The binder covered a helical surface of a hemerythrin domain-containing protein, where leucine, methionine and phenylalanine side chains lay among glycines and charged residues.

Target sequence: MSRTIERLQADHREFLRVLAHMESAMDNCLQGEEIDRPLMREFVEYCSGHADTFHHPLEDQLFRCLLARDPQLAPVIRRLEQEHLELRWATRDLREMLDEMQARELVRRDRFLEAMGEYLGLYFHHIQSEEKELFIHARRLLTAEDNTWLDGWLNQAPETNFGHSEALPRLGAVIQAEA

Starting sequence of the 94-residue minibinder: MSELERELEEVEREIIRFLRENARDRPDRPDPIDIDDISLSDYFSRFDPDDWDYLEALIVMYLMYLYGLSLEQRRELRELVREYKRIFRELRRQ

Backbone model:
Amino acid sequence: MSRTIERLQADHREFLRVLAHMESAMDNCLQGEEIDRPLMREFVEYCSGHADTFHHPLEDQLFRCLLARDPQLAPVIRRLEQEHLELRWATRDLREMLDEMQARELVRRDRFLEAMGEYLGLYFHHIQSEEKELFIHARRLLTAEDNTWLDGWLNQAPETNFGHSEALPRLGAVIQAEA
Amino acid sequence: MSELERELEEVEREIIRFLRENARDRPDRPDPIDIDDISLSDYFSRFDPDDWDYLEALIVMYLMYLYGLSLEQRRELRELVREYKRIFRELRRQ
Repeated sequence: MSRTIERLQADHREFLRVLAHMESAMDNCLQGEEIDRPLMREFVEYCSGHADTFHHPLEDQLFRCLLARDPQLAPVIRRLEQEHLELRWATRDLREMLDEMQARELVRRDRFLEAMGEYLGLYFHHIQSEEKELFIHARRLLTAEDNTWLDGWLNQAPETNFGHSEALPRLGAVIQAEA
Repeated sequence: MSELERELEEVEREIIRFLRENARDRPDRPDPIDIDDISLSDYFSRFDPDDWDYLEALIVMYLMYLYGLSLEQRRELRELVREYKRIFRELRRQ
């Protein structure tokens, strides 16, 4: 069994926890709280930085291996690669909305909250699609050489612990307070 | 079929009805799953029960994304998904 698949699934569980905290922050704002912009920015930085730096590149290697073993997966893989691009653009849009937002501005605030809600739905759908449509095939399709190649890629990637990052202290505090 | 299984099916039908009544066309989204083919047990059963409270909120956002619901409809949908989760958890305890 590939350690890479186990790492990707562990990343997904951590990601779902972060996304749920994003939703909770959005829900508080919908109930009348002011947007905590430093915290929201850390959510956005987590999604763009950690996903783009480690998770998606590792998935791209997995996608290449799966495609080589079953070309019929090409439409699913193309869709998921496109979703990586859409998530990147959506994350950029959220960051831009936060940068442009002024205190007590209701129109941009409401647009941001709507965009965040759509982003959460898109991200959950994306993760579910990877788990249900690709990762279930990994055990059946990947060869020992594929797993060695993927584990080699994993060994070159720095370990990230999103809940303990000094770069994202507000996010870390929120996750630990729940525990 | 047990009473809990009947309750679970009834809540799922209520969720399907709610989605059907409120769905909007979203041509810029992937083609959605047929509303009649939605399986909430599939979403919950793939994850550890310790994560289900996180999944409740995200499933709501996902269903809203798929079917074009607005944030104003989120609370009612969430109450239904929460009730589904409660009953599903009881069934798993057998």

All complexes were modelled, and all binding outcomes were predicted rather than measured. Each design was built from, and compared with, the best sequence so far, called the parent sequence. Swaps were carried forward only where stated. Residues belong to the binder unless attributed to the target.

## Design 1

Swapping Arg29 to Lys and Tyr54 to Arg caused a large predicted impairment. In helix 3, Arg54 still touched target Arg17 and Ala20 but lacked the tyrosine's hydrogen bonds to target Arg17 and Glu178, and may have suffered repulsion from the neighbouring arginine. Loop position 29 moved its salt bridge from target Glu118 to Glu86, and Arg26 also lost target Glu118, so either swap could have contributed.

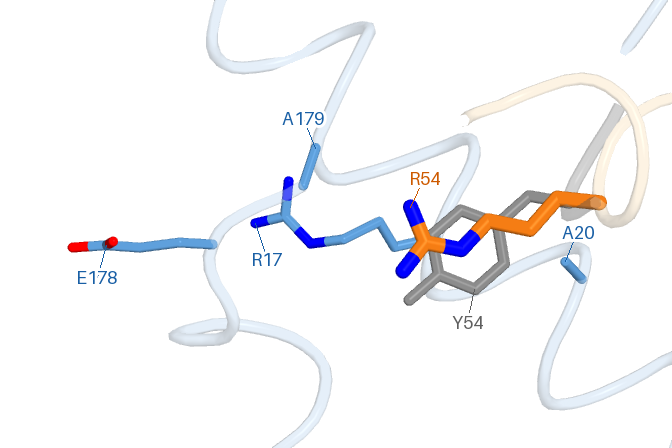
Tyr54 to Arg near target Arg17, Ala20 and Glu178, with the old side chain gray, the new one orange and target residues blue. Dashes in these pictures mark polar contacts in a single prediction; the text goes by what most predictions agree on, which may be fewer bonds.

## Design 2

Phe47 to Asp with Arg78 to Ile yielded a binder expected to grip far less firmly than the parent sequence. The loop phenylalanine had rested against target Leu16 and Gln128, while Arg78 in helix 4 had paired with target Glu23. Neither replacement made steady contact, so nonpolar packing and a salt bridge disappeared together.

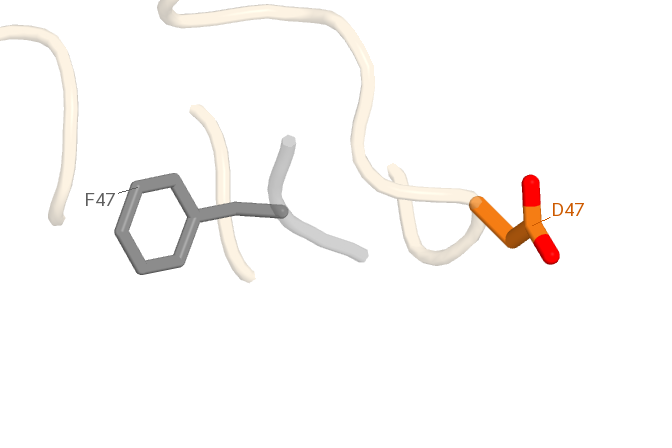
Phe47 to Asp, with the old binder overlaid on the new pose and no target residue near enough to draw.

## Design 3

Relative to the parent sequence, Tyr54 to Val with Leu71 to Asn made a much poorer predicted binder. Val54, lacking a hydroxyl, reached only target Ala20. In helix 4, polar Asn71 kept target Leu30 but lost target Met26 and Glu114. Both losses plausibly mattered.

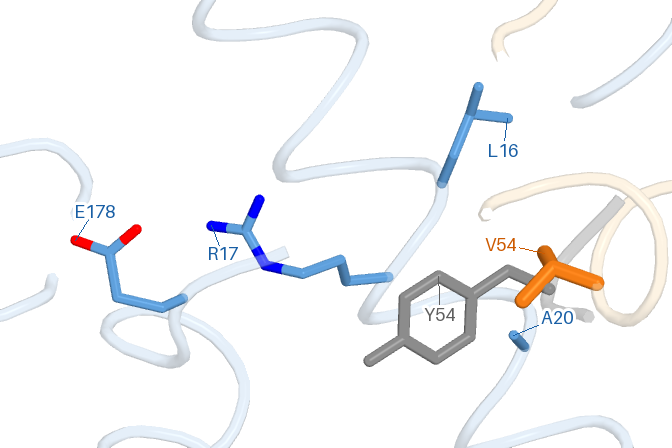
Tyr54 to Val beside target Leu16, Arg17, Ala20 and Glu178.

## Design 4

Asp42 to Pro with Met61 to Ala severely impaired modelled binding. From helix 3, Met61 had spanned target Glu23, Met26, Gly117 and Leu120; alanine reached only the last, probably leaving a gap. Position 42 had no steady contact in either form, although proline could have strained helix 2.

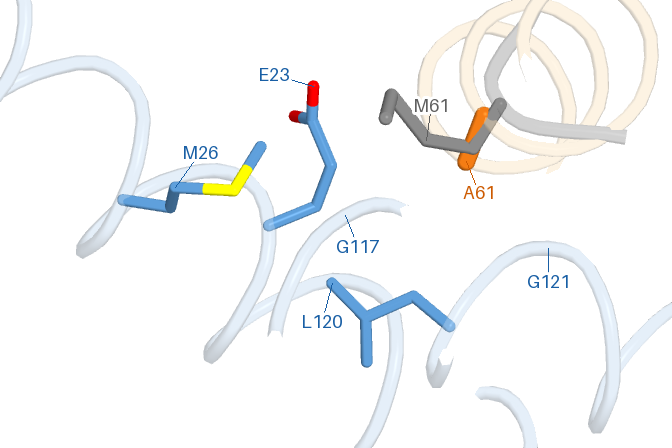
Met61 to Ala among target Glu23, Met26, Gly117 and Leu120.

## Design 5

Leu55 to Glu with Ile59 to Leu gave a weaker predicted grip than the parent sequence. Both helix 3 positions lost target Phe124, whose ring presumably suited neither a charged neighbour nor an altered branching pattern. Phe47 and Leu58 also left target Leu16, and new contacts elsewhere on helix 3 did not compensate.

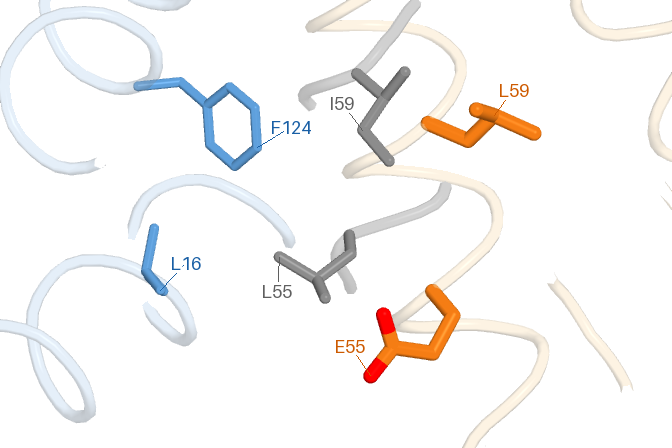
Leu55 to Glu and Ile59 to Leu beside target Leu16 and Phe124.

## Design 6

Compared with the parent sequence, Met61 to Leu made a poorer binder in the model. Leucine retained target Glu23 and Leu120 but lost target Met26 and Gly117. Since both side chains are hydrophobic, this isolated swap suggested that methionine's reach and flexibility mattered.

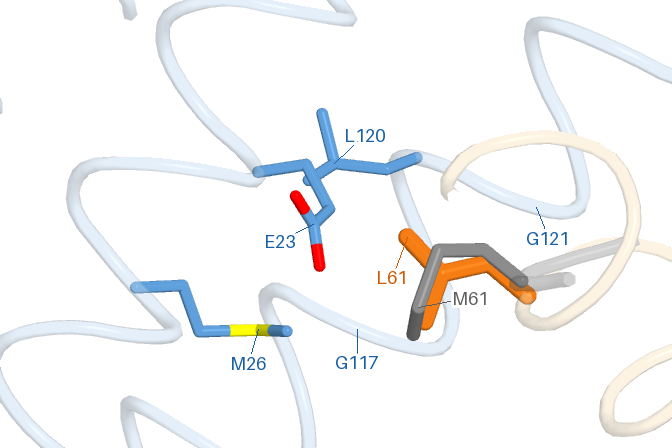
Met61 to Leu among target Glu23, Met26, Gly117 and Leu120.

## Design 7

Leu71 to His with Arg74 to Met brought a large computed impairment. Leu71 had lain against target Met26, Leu30 and Glu114, and Arg74 had formed salt bridges with target Glu23 and Asp27, which neutral methionine cannot make. The new binder could not be placed reliably, leaving its contacts unknown.

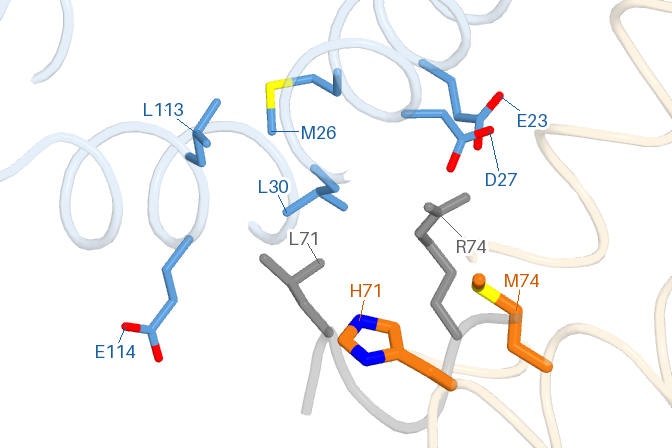
Leu71 to His and Arg74 to Met near target Glu23, Met26, Asp27, Leu30 and Glu114.

## Design 8

Asp51 to Asn with Met61 to Ala yielded a binder predicted to hold far less firmly than the parent sequence. Position 51 in helix 3 made no steady contact before or after. Ala61 again kept only target Leu120, making the missing methionine the likelier cause, though it was not isolated.

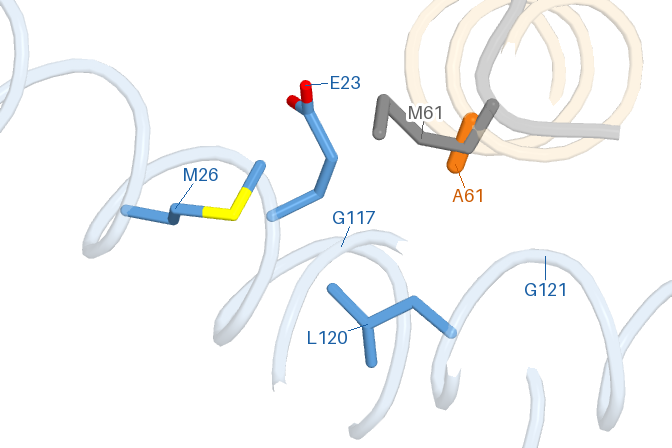
Met61 to Ala facing target Glu23, Met26, Gly117 and Leu120.

## Design 9

Relative to the parent sequence, Leu71 to Phe made a much poorer predicted binder. The ring kept target Glu114 but lost target Met26 and Leu30, and Met61 parted from target Leu120. The rigid aromatic apparently fitted badly despite being hydrophobic.

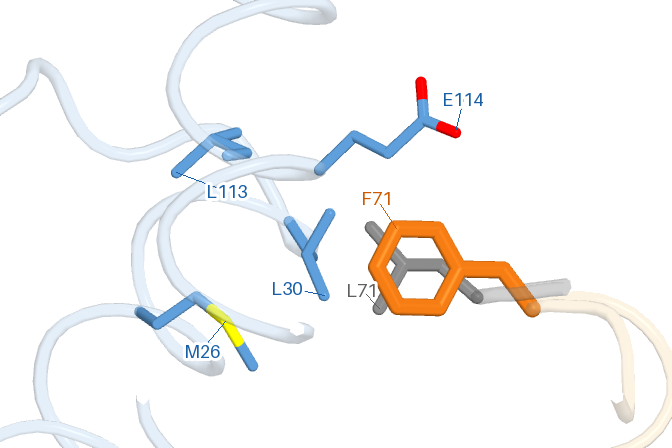
Leu71 to Phe beside target Met26, Leu30, Leu113 and Glu114.

## Design 10

Asp42 to Tyr, Tyr54 to Leu and Met61 to Ala together impaired predicted binding. Leu54 lost the tyrosine's hydrogen bonds and touched only target Ala20, while Ala61 touched only target Leu120. Gains may have softened these losses: Tyr42 reached target Lys132, and Asp51 and Arg78 formed salt bridges with target Arg17 and Asp27, respectively.

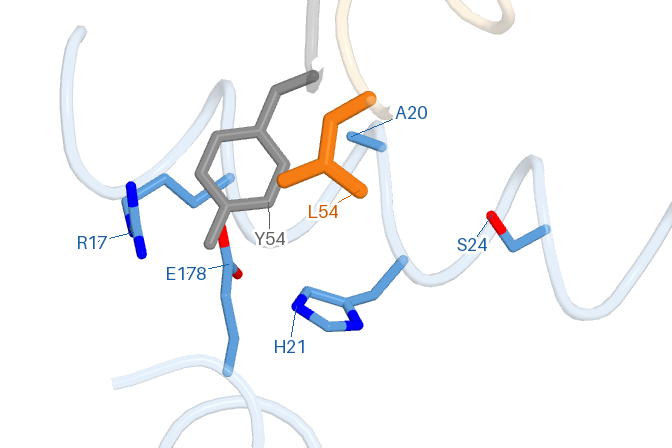
Tyr54 to Leu near target Arg17, Ala20 and Glu178.

## Design 11

Tyr65 to Trp gave a far weaker computed grip than the parent sequence. This helix 3 tyrosine had covered target Gly121 and Leu122; tryptophan kept both and added target Glu118 and His125. The contacts did not explain the decline.

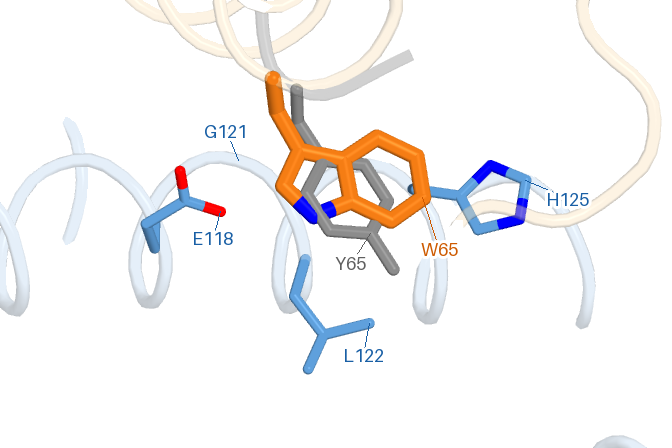
Tyr65 to Trp against target Glu118, Gly121, Leu122 and His125.

## Design 12

Against the parent sequence, Arg29 to Phe, Pro30 to Lys and Phe47 to Gln made a much poorer modelled binder. None of the new loop residues engaged the target steadily. Gone were Arg29's salt bridge to target Glu118, Pro30's glancing contact with target Glu83 and His125, and Phe47's packing against target Leu16 and Gln128; their effects could not be separated.

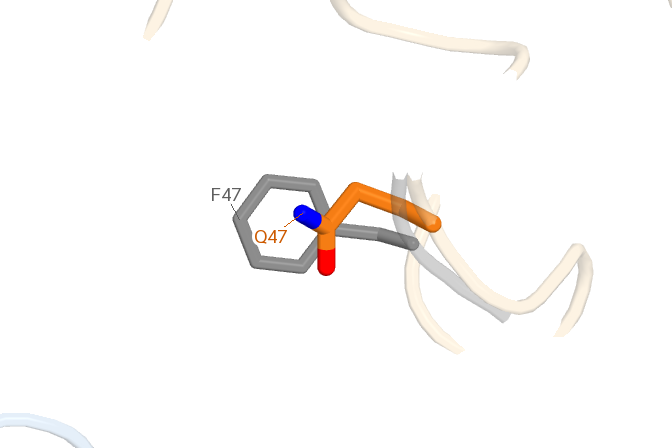
Phe47 to Gln, with the old binder superposed on the new pose and no target residue within drawing range.

## Design 13

Asp31 to Gly, Pro32 to Val and Tyr65 to Trp produced a predicted improvement, and this design became the parent sequence. Trp65 made the same contacts as in design 11, while loop positions 31 and 32 had no steady contact before or after. A looser loop may have accommodated the larger ring, but the contacts did not establish this.

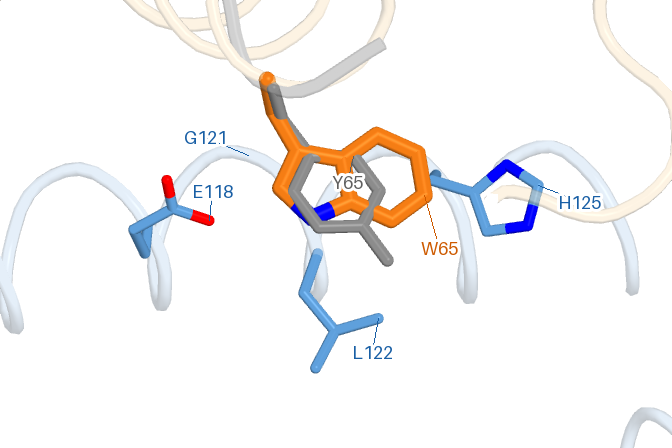
Tyr65 to Trp alongside target Glu118, Gly121, Leu122 and His125.

## Design 14

Ala57 to Pro yielded a binder expected to grip more firmly than the parent sequence, and was carried forward. Both residues touched target Glu23. Elsewhere, Arg46 and Phe47 gained target Glu131, while Pro30 lost target Arg79. Proline often bends helices, and here it may have subtly reseated helix 3.

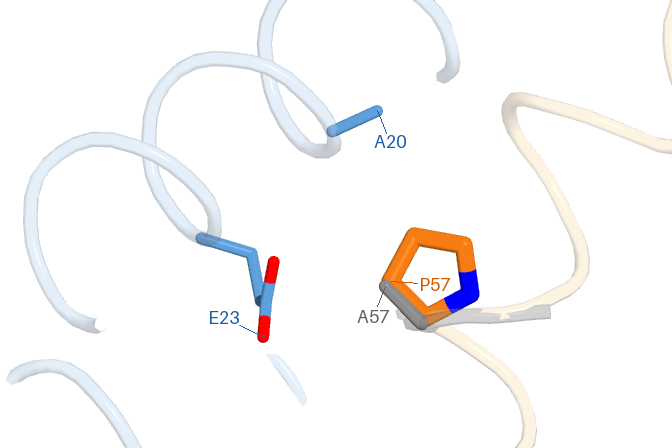
Ala57 to Pro beside target Ala20 and Glu23.

## Design 15

Relative to the parent sequence, Leu66 to Ala with Arg75 to His made a better predicted binder, and both swaps were kept. Position 66 in helix 3 had no steady contact either way. In helix 4, His75 replaced a salt bridge to target Asp27 with a hydrogen bond and also met target Gln31. Pro30 gained a backbone hydrogen bond to target His125, whereas Arg74 lost its salt bridge to target Glu23. These scattered changes suggested a shift in fit, attributable to neither swap individually.

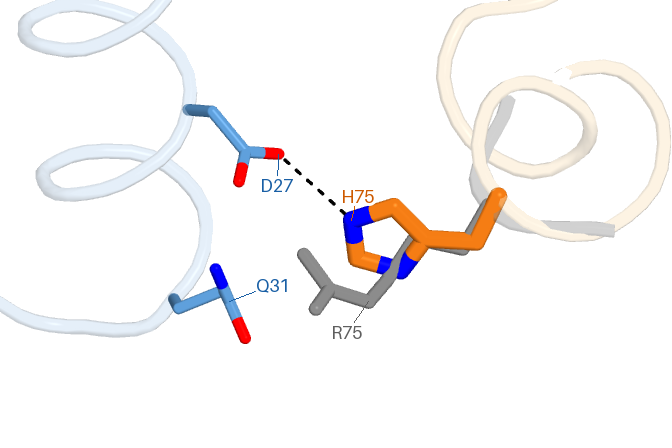
Arg75 to His beside target Asp27 and Gln31.

## Design 16

Arg46 to Gly was a probable wash for modelled binding and was not kept. The helix 2 arginine had leaned on target Glu131 and Lys132, whereas glycine made no steady contact. Attraction and repulsion between these charges may have roughly cancelled.

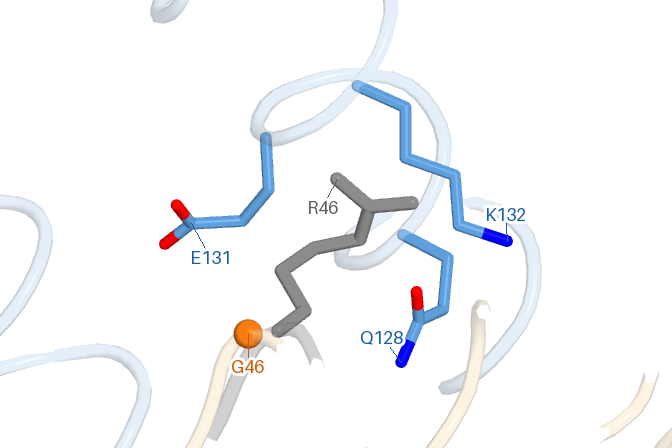
Arg46 to Gly near target Gln128, Glu131 and Lys132.

## Design 17

Trp65 to Asn gave a looser predicted grip than the parent sequence. Asparagine hydrogen-bonded to the backbone of target Gly117 and Glu118 but gave up target Gly121, Leu122 and His125. Pro30 and His75 also lost their hydrogen bonds to the target. The new polar contacts apparently could not replace the broad aromatic face.

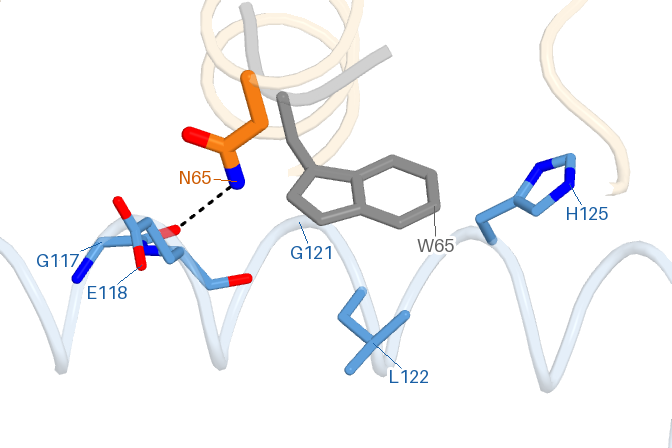
Trp65 to Asn among target Gly117, Glu118, Gly121, Leu122 and His125.

## Design 18

Compared with the parent sequence, Leu58 to Lys made a far poorer predicted binder. Leu58 in helix 3 had nestled among target Leu16, Leu19, Ala20 and Phe124. No reliable placement emerged for the new design, but burying a charge in that nonpolar patch would probably be costly.

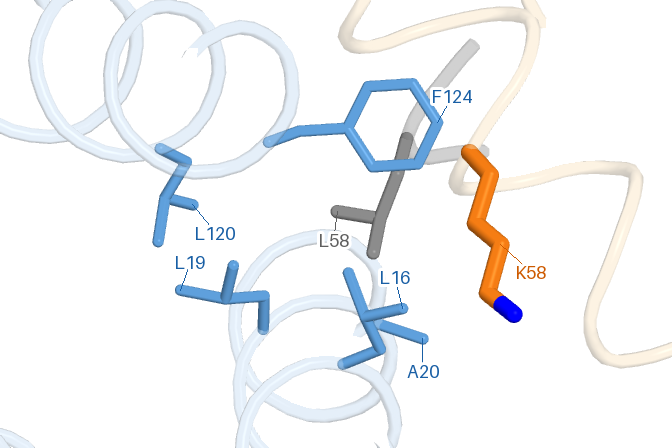
Leu58 to Lys among target Leu16, Leu19, Ala20 and Phe124.

## Resulting design and target preferences

The best design, from design 15, was predicted to bind far better than the start. It carried Asp31 to Gly, Pro32 to Val, Ala57 to Pro, Tyr65 to Trp, Leu66 to Ala and Arg75 to His.

Final sequence: MSELERELEEVEREIIRFLRENARDRPDRPGVIDIDDISLSDYFSRFDPDDWDYLEPLIVMYLMWAYGLSLEQRHELRELVREYKRIFRELRRQ

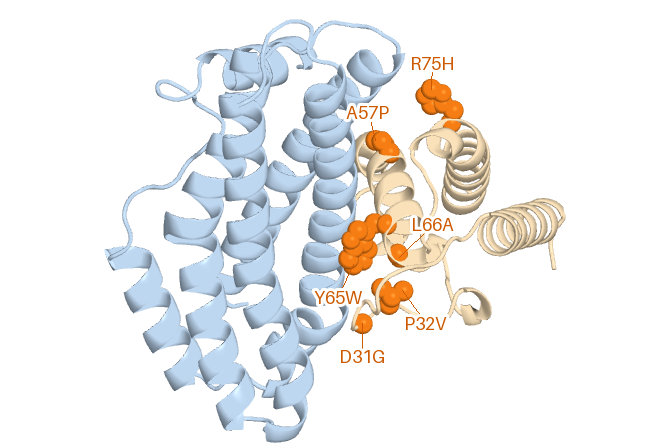
The final complex, with the target pale blue, the binder pale orange and side chains differing from the start as orange spheres.

The predictions favored closely fitted hydrophobic side chains: Leu58 between target Leu16 and Phe124, flexible Met61 reaching target Met26 and Leu120, and Leu71 against target Leu30. Position 65 suited an aromatic over target Gly121 and Leu122, with tryptophan favored only alongside Gly31 and Val32. Proline was preferred to alanine at 57.

Less directly, combined swaps supported hydrogen-bonding Tyr54 near target Arg17 and Glu178, nonpolar Phe47, Leu55 and Ile59, and Arg74, His75 and Arg78 facing target Glu23 and Asp27. Arg46 appeared dispensable. The models argued against lysine at 58, shorter side chains at 61, a bulky ring at 71 and a small polar residue at 65.